# An antibody Fv against a DUF4387 domain-containing protein

The surface that the binder covered on this DUF4387 domain-containing protein consisted mostly of β-strands and their adjoining loops, with a little helix. All structures and binding effects described here were inferred by computation, not observed in experiments.

Target sequence: MKKVPLVDLAKTIRSKNAGVDHITFDIIFRDREVYEYIKQNQLITKEMVAQIYNISPEKIVLFVYFDPAKAIKFTIRRSKPSGSPGETDVMGAQQYPPLFEISLTLPESLLKEEGGGSKG

Starting Fv: VH: QVQLVQSGAEVKKPGSSVKVSCKASGGTLNNYAIGWVRQAPGQGLEWVGSVFPSEGKTNYARKFQGRVTITADKSSNIAYMELTSLRFEDTAVYYCARDDSSYVVDDEFYDDLGFTVWGQGTTVTVSS VL: QSALTQPPSASGSPGQSVTISCTGTYNLIEDGNEVSWYQQHAGKVPKLMIFEDDIQLSGVPDRFSGSKSGNTASLTVSGLQAEDEADYYCSSYDESLGEMVFGGGTKLTVL

Backbone model:
Amino acid sequence: MKKVPLVDLAKTIRSKNAGVDHITFDIIFRDREVYEYIKQNQLITKEMVAQIYNISPEKIVLFVYFDPAKAIKFTIRRSKPSGSPGETDVMGAQQYPPLFEISLTLPESLLKEEGGGSKG
Amino acid sequence: QVQLVQSGAEVKKPGSSVKVSCKASGGTLNNYAIGWVRQAPGQGLEWVGSVFPSEGKTNYARKFQGRVTITADKSSNIAYMELTSLRFEDTAVYYCARDDSSYVVDDEFYDDLGFTVWGQGTTVTVSS
Amino acid sequence: QSALTQPPSASGSPGQSVTISCTGTYNLIEDGNEVSWYQQHAGKVPKLMIFEDDIQLSGVPDRFSGSKSGNTASLTVSGLQAEDEADYYCSSYDESLGEMVFGGGTKLTVL
Repeated sequence: MKKVPLVDLAKTIRSKNAGVDHITFDIIFRDREVYEYIKQNQLITKEMVAQIYNISPEKIVLFVYFDPAKAIKFTIRRSKPSGSPGETDVMGAQQYPPLFEISLTLPESLLKEEGGGSKG
Repeated sequence: QVQLVQSGAEVKKPGSSVKVSCKASGGTLNNYAIGWVRQAPGQGLEWVGSVFPSEGKTNYARKFQGRVTITADKSSNIAYMELTSLRFEDTAVYYCARDDSSYVVDDEFYDDLGFTVWGQGTTVTVSS
Repeated sequence: QSALTQPPSASGSPGQSVTISCTGTYNLIEDGNEVSWYQQHAGKVPKLMIFEDDIQLSGVPDRFSGSKSGNTASLTVSGLQAEDEADYYCSSYDESLGEMVFGGGTKLTVL
């Protein structure tokens, strides 16, 4: 088992505004076998994301493992910064950096399987 | 592996209505947007509308406003599209399809992806 | 007609590259709007190939790629093969109308 930063496992991590009061995020993984392991073992959850963004899980209005693209997609309802200690205003396409602090513990056999030829 | 199986072909007269069913097997409809897309003979794809069953929200193309009702029965895992006041121009194949990442924002149904699973289609012919 | 404009046809020989364009109005293609691409073989149901402008679904050959510049999205098929002969549709969500929109479709012929 080895601890690996999420940024090393993901092809793409991005965010964008969704309507006036929401932000959507995509985590798109490079390797199918790594994605399936993360999904099967639920290594990234709605509750973990809520903790990372310091919000109630109820503010995550969508959280899915999107198999067709080896992706996790989730959407957060913004909070206004009135009276919420530790909360910050959340703006559009620059909200994904807290996800960079994630590291996952994976079997070393998965990390040596790059020779499988997957580019997705 | 989810499959969507639709009801059989229909022949209808102008002014009548049609209700097409779409049953999921090997998976659920409950947390997914279910859309309806039609294709007239020799023509392109046209979105009719969608329902998000867990929220009970629907969104219809303006072209069909007042004539279409899209529903889903969560307990039976079946979605329906009913189209009324049928016209000759409504002759088409009607597909149901599931979108795995749609969501609701401010009571608006938002679909920013596309349909990953499709039913086999139901041919509706409107003739007198 | 559709607010997403595609050429009605495109063609290429095996091994060549073909690009299918999808041009939208101001509220369909530009920043913040995402384009999907569908393939439909004759007599078959549509199949989603590309979503979020440039992300391939699993099982889609690498020779299918999407891109977007300004108000135009593009589907490029490189190393063209006989089985690529099909109709191709772009789609986007019009946030101002709350409607999903399909392009008119492009019939790709492999010569």

Binder residues are marked HC (heavy chain) or LC (light chain) and numbered sequentially along each chain, not by an antibody scheme. Unmarked residues belong to the target. Each candidate was made from and compared with the working design, the best so far. Initially that was the starting Fv, which the model could not place reliably on the target.

## 1. LC D31E

LC D31E left computed binding about level. The mutation lengthened an acidic side chain in CDR-L1 while keeping its charge. Neither version had a dependable pose, so no contacts could be compared, and it was not kept.

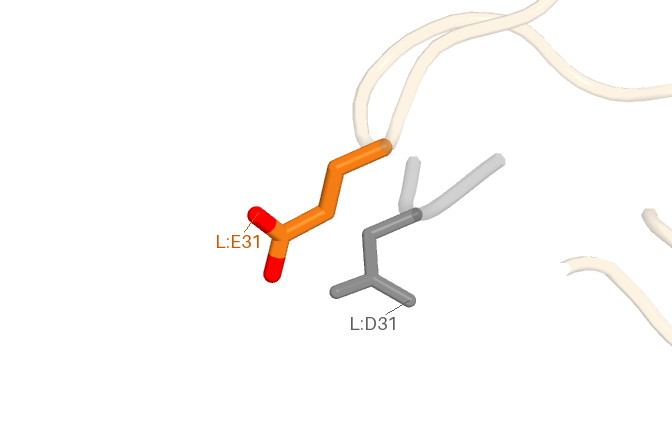
LC D31E, in the close-up colours of gray for the old side chain, orange for the new and blue for target residues, none of which is near enough to appear here. Here and below, any dashes link polar atoms that lie close in one sampled model; the text goes by what most predictions agree on, which may be fewer bonds.

## 2. HC Y110G

With HC Y110G, the Fv was about as likely to bind as before, by the model. Removing this aromatic side chain from CDR-H3 left the placement uncertain, and the starting Fv remained the working design.

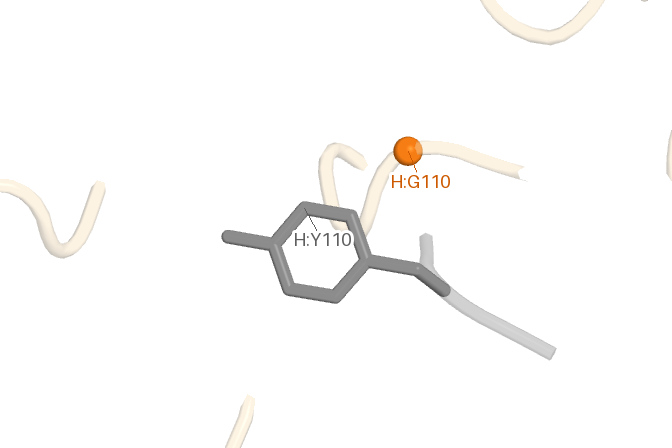
HC Y110G, with the old binder laid onto the new pose and no target residue close enough to draw.

## 3. HC V105A + HC E108L + LC E34F

HC V105A + HC E108L + LC E34F was predicted to bind far more tightly and became the working design. A defined pose emerged, with LC Phe34 of CDR-L1 resting against Lys16, Ala18 and Thr24. An aromatic ring plausibly suited their methyl and methylene groups better than a charged glutamate did.

HC Ala105 and HC Leu108, both in CDR-H3, made no consistent target contact. They might still have shaped the loop, so the gain could not be assigned to one mutation.

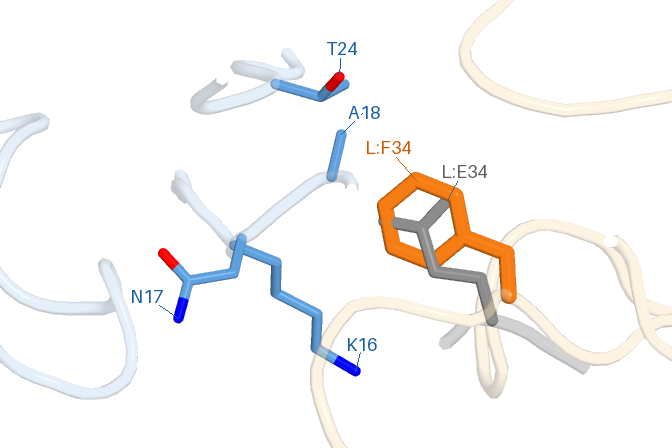
LC E34F beside target Lys16, Asn17, Ala18 and Thr24, with the old binder laid onto the new pose.

## 4. HC F109L

HC F109L sent computed binding down and was dropped. In CDR-H3, HC Phe109 had lain against His22, Val61 and Thr75, whereas leucine found no lasting contact. Hydrogen bonds from the HC Ser101 backbone to Lys73 and from HC Asp111 to Thr24 also disappeared, although HC Tyr110 gained contact with Ala18. Being hydrophobic was apparently not enough here, and the patch seemed to need the ring's reach and flat face.

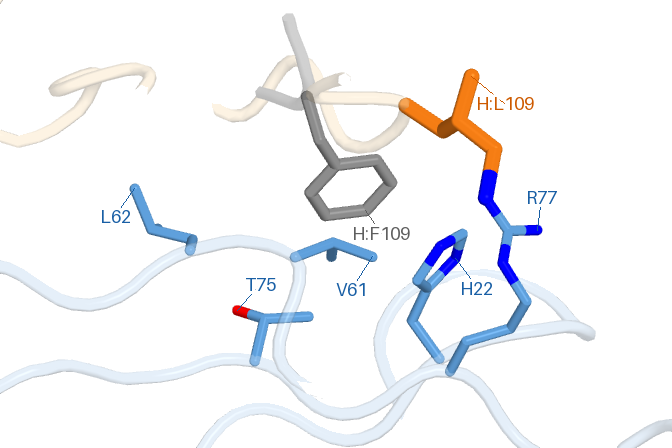
HC F109L with target His22, Val61, Leu62, Thr75 and Arg77.

## 5. HC D100I + LC D53Q + LC I55K

The candidate carrying HC D100I + LC D53Q + LC I55K was much less likely to bind, by the model, and was discarded. It no longer had a reliable pose.

Previously, HC Asp100 in CDR-H3 had sat against Phe66 and Pro68. In CDR-L2, LC Asp53 had formed a salt bridge with Lys16, and LC Ile55 had nestled against Arg14, Asp26 and Ile28. Neutralizing one acid and adding a lysine near Arg14 probably suited this basic patch poorly, but the three effects could not be separated.

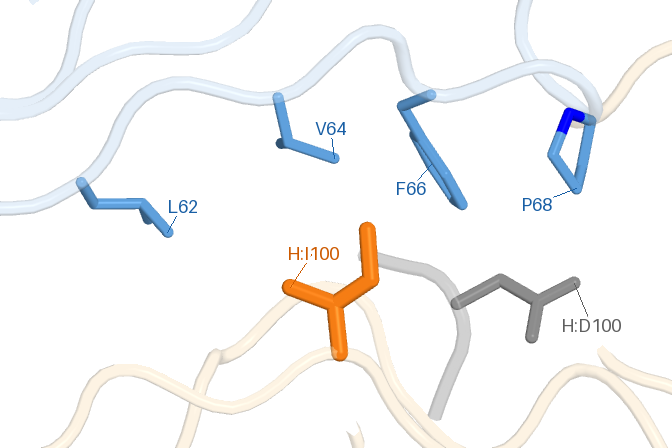
HC D100I near target Leu62, Val64, Phe66 and Pro68, with the variant laid onto the earlier design's pose.

## 6. HC Y103W

HC Y103W made little difference to computed binding. Tyrosine and tryptophan at this CDR-H3 position both leaned on Val64, so the larger ring gained no new partner. The working design kept its tyrosine.

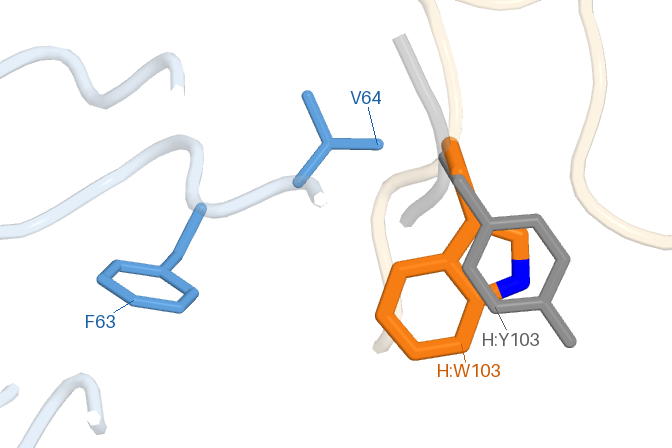
HC Y103W next to target Phe63 and Val64.

## 7. HC A33V + HC S101G + HC D111E

For HC A33V + HC S101G + HC D111E, computed binding fell sharply, and none was carried forward. HC position 33, in CDR-H1, had no stable target contact with either residue. In CDR-H3, HC Ser101 had touched Phe66 and hydrogen-bonded to Lys73 through its backbone, while glycine only grazed Leu62 and Phe66.

HC Glu111 preserved the aspartate's hydrogen bond to Thr24 and salt bridge with Lys73, and also reached Thr75. Elsewhere, HC Asp107 gained a salt bridge with Arg77 while LC Asp54 lost one with Lys16. A looser, shifted CDR-H3 might have been responsible, but these mixed changes singled out no mutation.

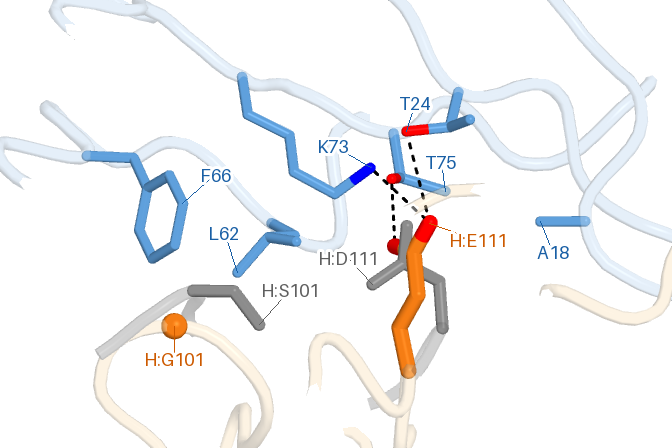
HC D111E and HC S101G with target Ala18, Thr24, Leu62, Phe66, Lys73 and Thr75.

## 8. LC E52S

LC E52S was predicted to bind far more weakly, so the glutamate stayed. From CDR-L2, LC Glu52 had formed salt bridges with both Arg14 and Lys73, despite lying near the like-charged Asp26. Serine retained only the backbone hydrogen bond to Arg14, and HC Ser101 lost its bond to Lys73. The paired salt bridges seemed to be worth much more than any relief from repulsion.

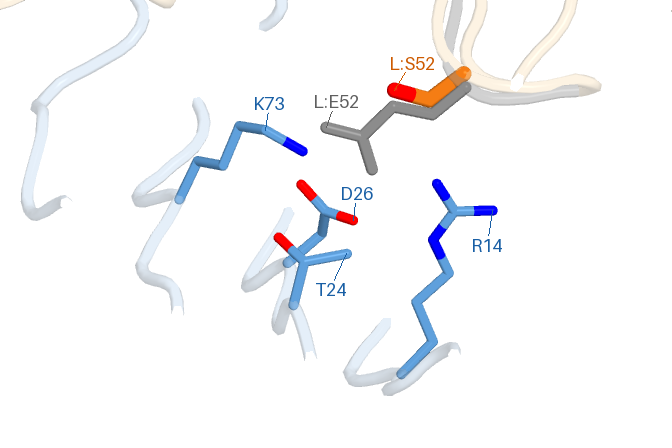
LC E52S among target Arg14, Thr24, Asp26 and Lys73.

## 9. HC D112W + LC D31L + LC S58F

HC D112W + LC D31L + LC S58F lowered computed binding steeply and was set aside. In CDR-H3, HC Asp112 had only brushed Lys73, whereas tryptophan lay against Ala18 and Gly19. LC Leu31 touched Val20 but gave up the aspartate's hydrogen bond to Asn17 and contact with Met91.

In CDR-L2, LC Phe58 kept the backbone bond with Pro68 but traded the serine's hydrogen bond to Arg32 for packing against Arg32 and Lys70. HC Phe109 also lost His22. Taken together, the new hydrophobic contacts apparently did not replace what was lost.

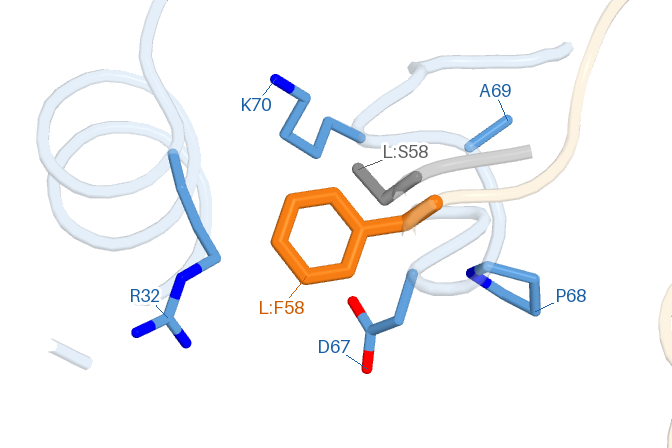
LC S58F with target Arg32, Asp67, Pro68, Ala69 and Lys70.

## 10. HC F109P + LC D31E + LC F34T

By the model, HC F109P + LC D31E + LC F34T made binding far less likely, and the working design was unchanged. HC Pro109 and LC Glu31 held none of their predecessors' contacts, and LC Thr34 reached Lys16 but no longer Ala18 or Thr24. LC Gly32 also lost its backbone bond with Gly19.

HC Tyr110 moved onto His22 and Val61, evidently without making up the difference. LC D31E had been neutral in the unplaced starting Fv, but that said little about its cost in a formed interface.

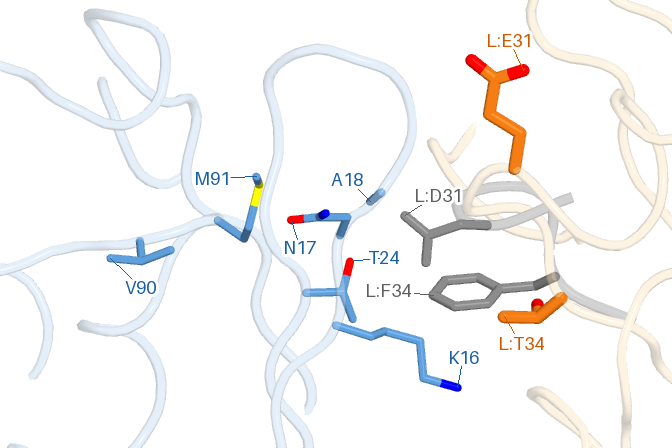
LC F34T and LC D31E with target Lys16, Asn17, Ala18, Thr24, Val90 and Met91.

## 11. HC D100G

HC D100G raised computed binding, and this candidate became the working design. Where aspartate had pressed against Phe66 and Pro68, glycine only skimmed the stretch from Tyr65 to Pro68.

The new contacts came from its neighbours. HC Ser102 formed a backbone-to-backbone hydrogen bond with Tyr65, HC Tyr103 reached Leu62, and HC Ser101 left Phe66 and Lys73 for Val64. Removing a charged side chain from nonpolar surroundings, while freeing the backbone, probably let CDR-H3 settle along the target strand.

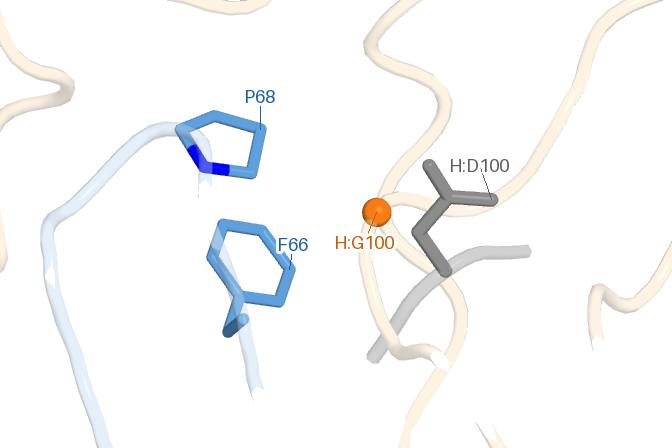
HC D100G beside target Phe66 and Pro68.

## 12. LC G32Y

LC G32Y produced a large drop in computed binding and was not adopted. In CDR-L1, LC Gly32 had made a backbone-to-backbone hydrogen bond with Gly19. Tyrosine lay against Asn17, Gly19 and Val20 but lost that bond, and neighbouring LC Asp31 lost its hold on Asn17. A new backbone bond between HC Val104 and Phe63 did not compensate. The ring likely prevented the close approach that glycine had allowed.

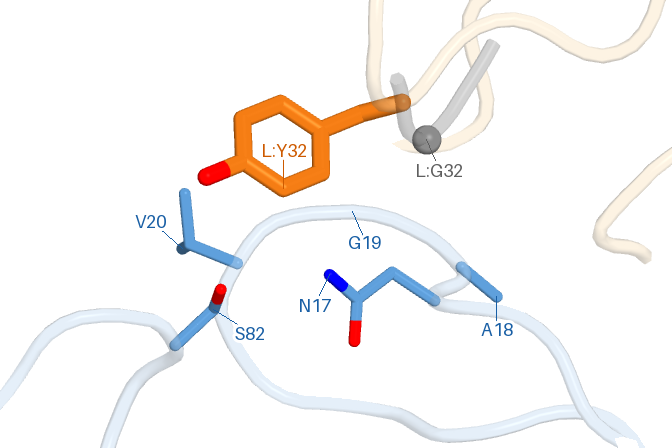
LC G32Y with target Asn17, Ala18, Gly19, Val20 and Ser82.

## 13. HC S102E + HC D106A + LC G32Y

HC S102E + HC D106A + LC G32Y was also predicted to bind much more weakly and was rejected. No trustworthy pose remained. In CDR-H3, HC Ser102 had supplied the backbone bond with Tyr65, while HC Asp106 had lacked a regular partner. Since LC G32Y alone had caused a large predicted loss, the effects of the HC mutations stayed unresolved.

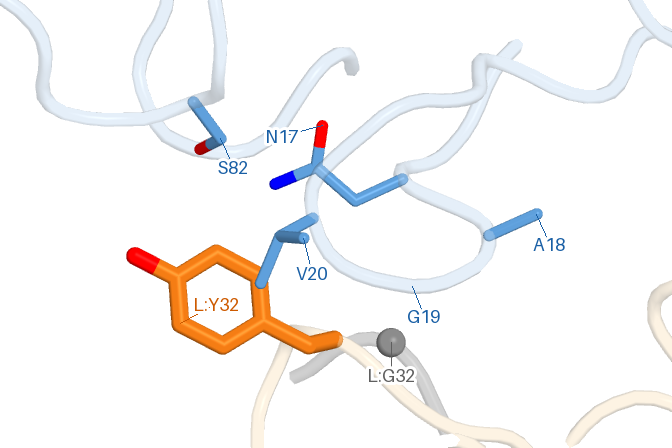
LC G32Y in this combination, with target Asn17, Ala18, Gly19, Val20 and Ser82.

## 14. LC E52R

With LC E52R, computed binding went far down, and the working design again kept its glutamate. Arginine retained the backbone bond to Arg14 and gained a salt bridge with Asp26 and a hydrogen bond to Thr24. However, it placed a positive charge beside Arg14 and Lys73, the glutamate's former partners, and LC Glu95 in CDR-L3 lost contact with Ala18 and Gly19. Together with the serine result, this suggested that the two basic residues outweighed Asp26.

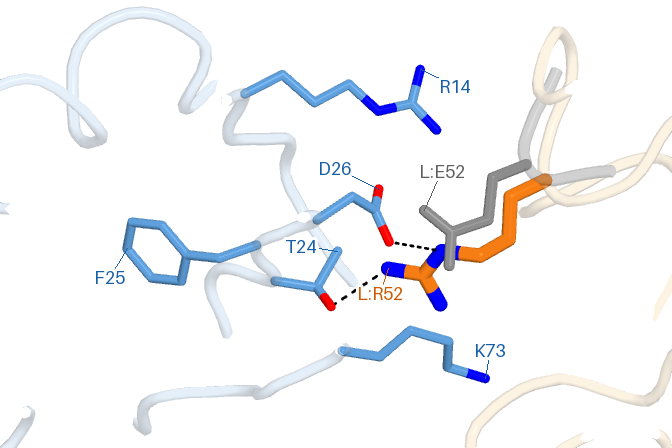
LC E52R among target Arg14, Thr24, Phe25, Asp26 and Lys73.

## The final design and what the target favored

The best design was candidate 11, which carried HC D100G + HC V105A + HC E108L + LC E34F. It was predicted to bind far more tightly than the starting Fv, with moderate confidence in the modelled interface.

Final Fv: VH: QVQLVQSGAEVKKPGSSVKVSCKASGGTLNNYAIGWVRQAPGQGLEWVGSVFPSEGKTNYARKFQGRVTITADKSSNIAYMELTSLRFEDTAVYYCARDGSSYVADDLFYDDLGFTVWGQGTTVTVSS VL: QSALTQPPSASGSPGQSVTISCTGTYNLIEDGNFVSWYQQHAGKVPKLMIFEDDIQLSGVPDRFSGSKSGNTASLTVSGLQAEDEADYYCSSYDESLGEMVFGGGTKLTVL

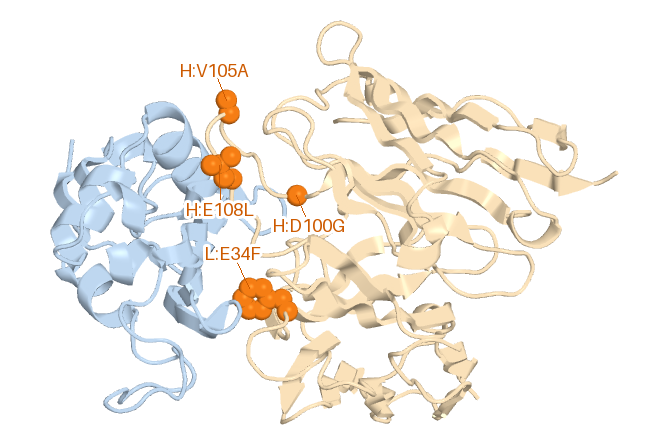
The whole final complex, with the target pale blue, the binder pale orange and side chains that differ from the start as orange spheres.

The predictions favored acids facing the target's basic residues. The clearest case was LC Glu52, between Arg14 and Lys73. LC Asp53, LC Asp54 and HC Asp111 paired with Lys16, Arg14 and Lys73 respectively, though none was tested alone.

They also favored aromatic rings on the strands: HC Phe109 over His22, Val61, Leu62 and Thr75, and, on evidence from combined mutations only, LC Phe34 over Lys16, Ala18 and Thr24. At HC position 103, tyrosine and tryptophan served about equally against Val64.

Glycine was preferred where the backbones approached, at LC position 32 beside Gly19 and at HC position 100, near the bond between HC Ser102 and Tyr65. The changes to avoid, by the model, were removing or reversing the charge of LC Glu52, shrinking HC Phe109, adding bulk at LC Gly32 and, less certainly, replacing polar contacts such as those of LC Asp31 and LC Ser58 with hydrophobic ones.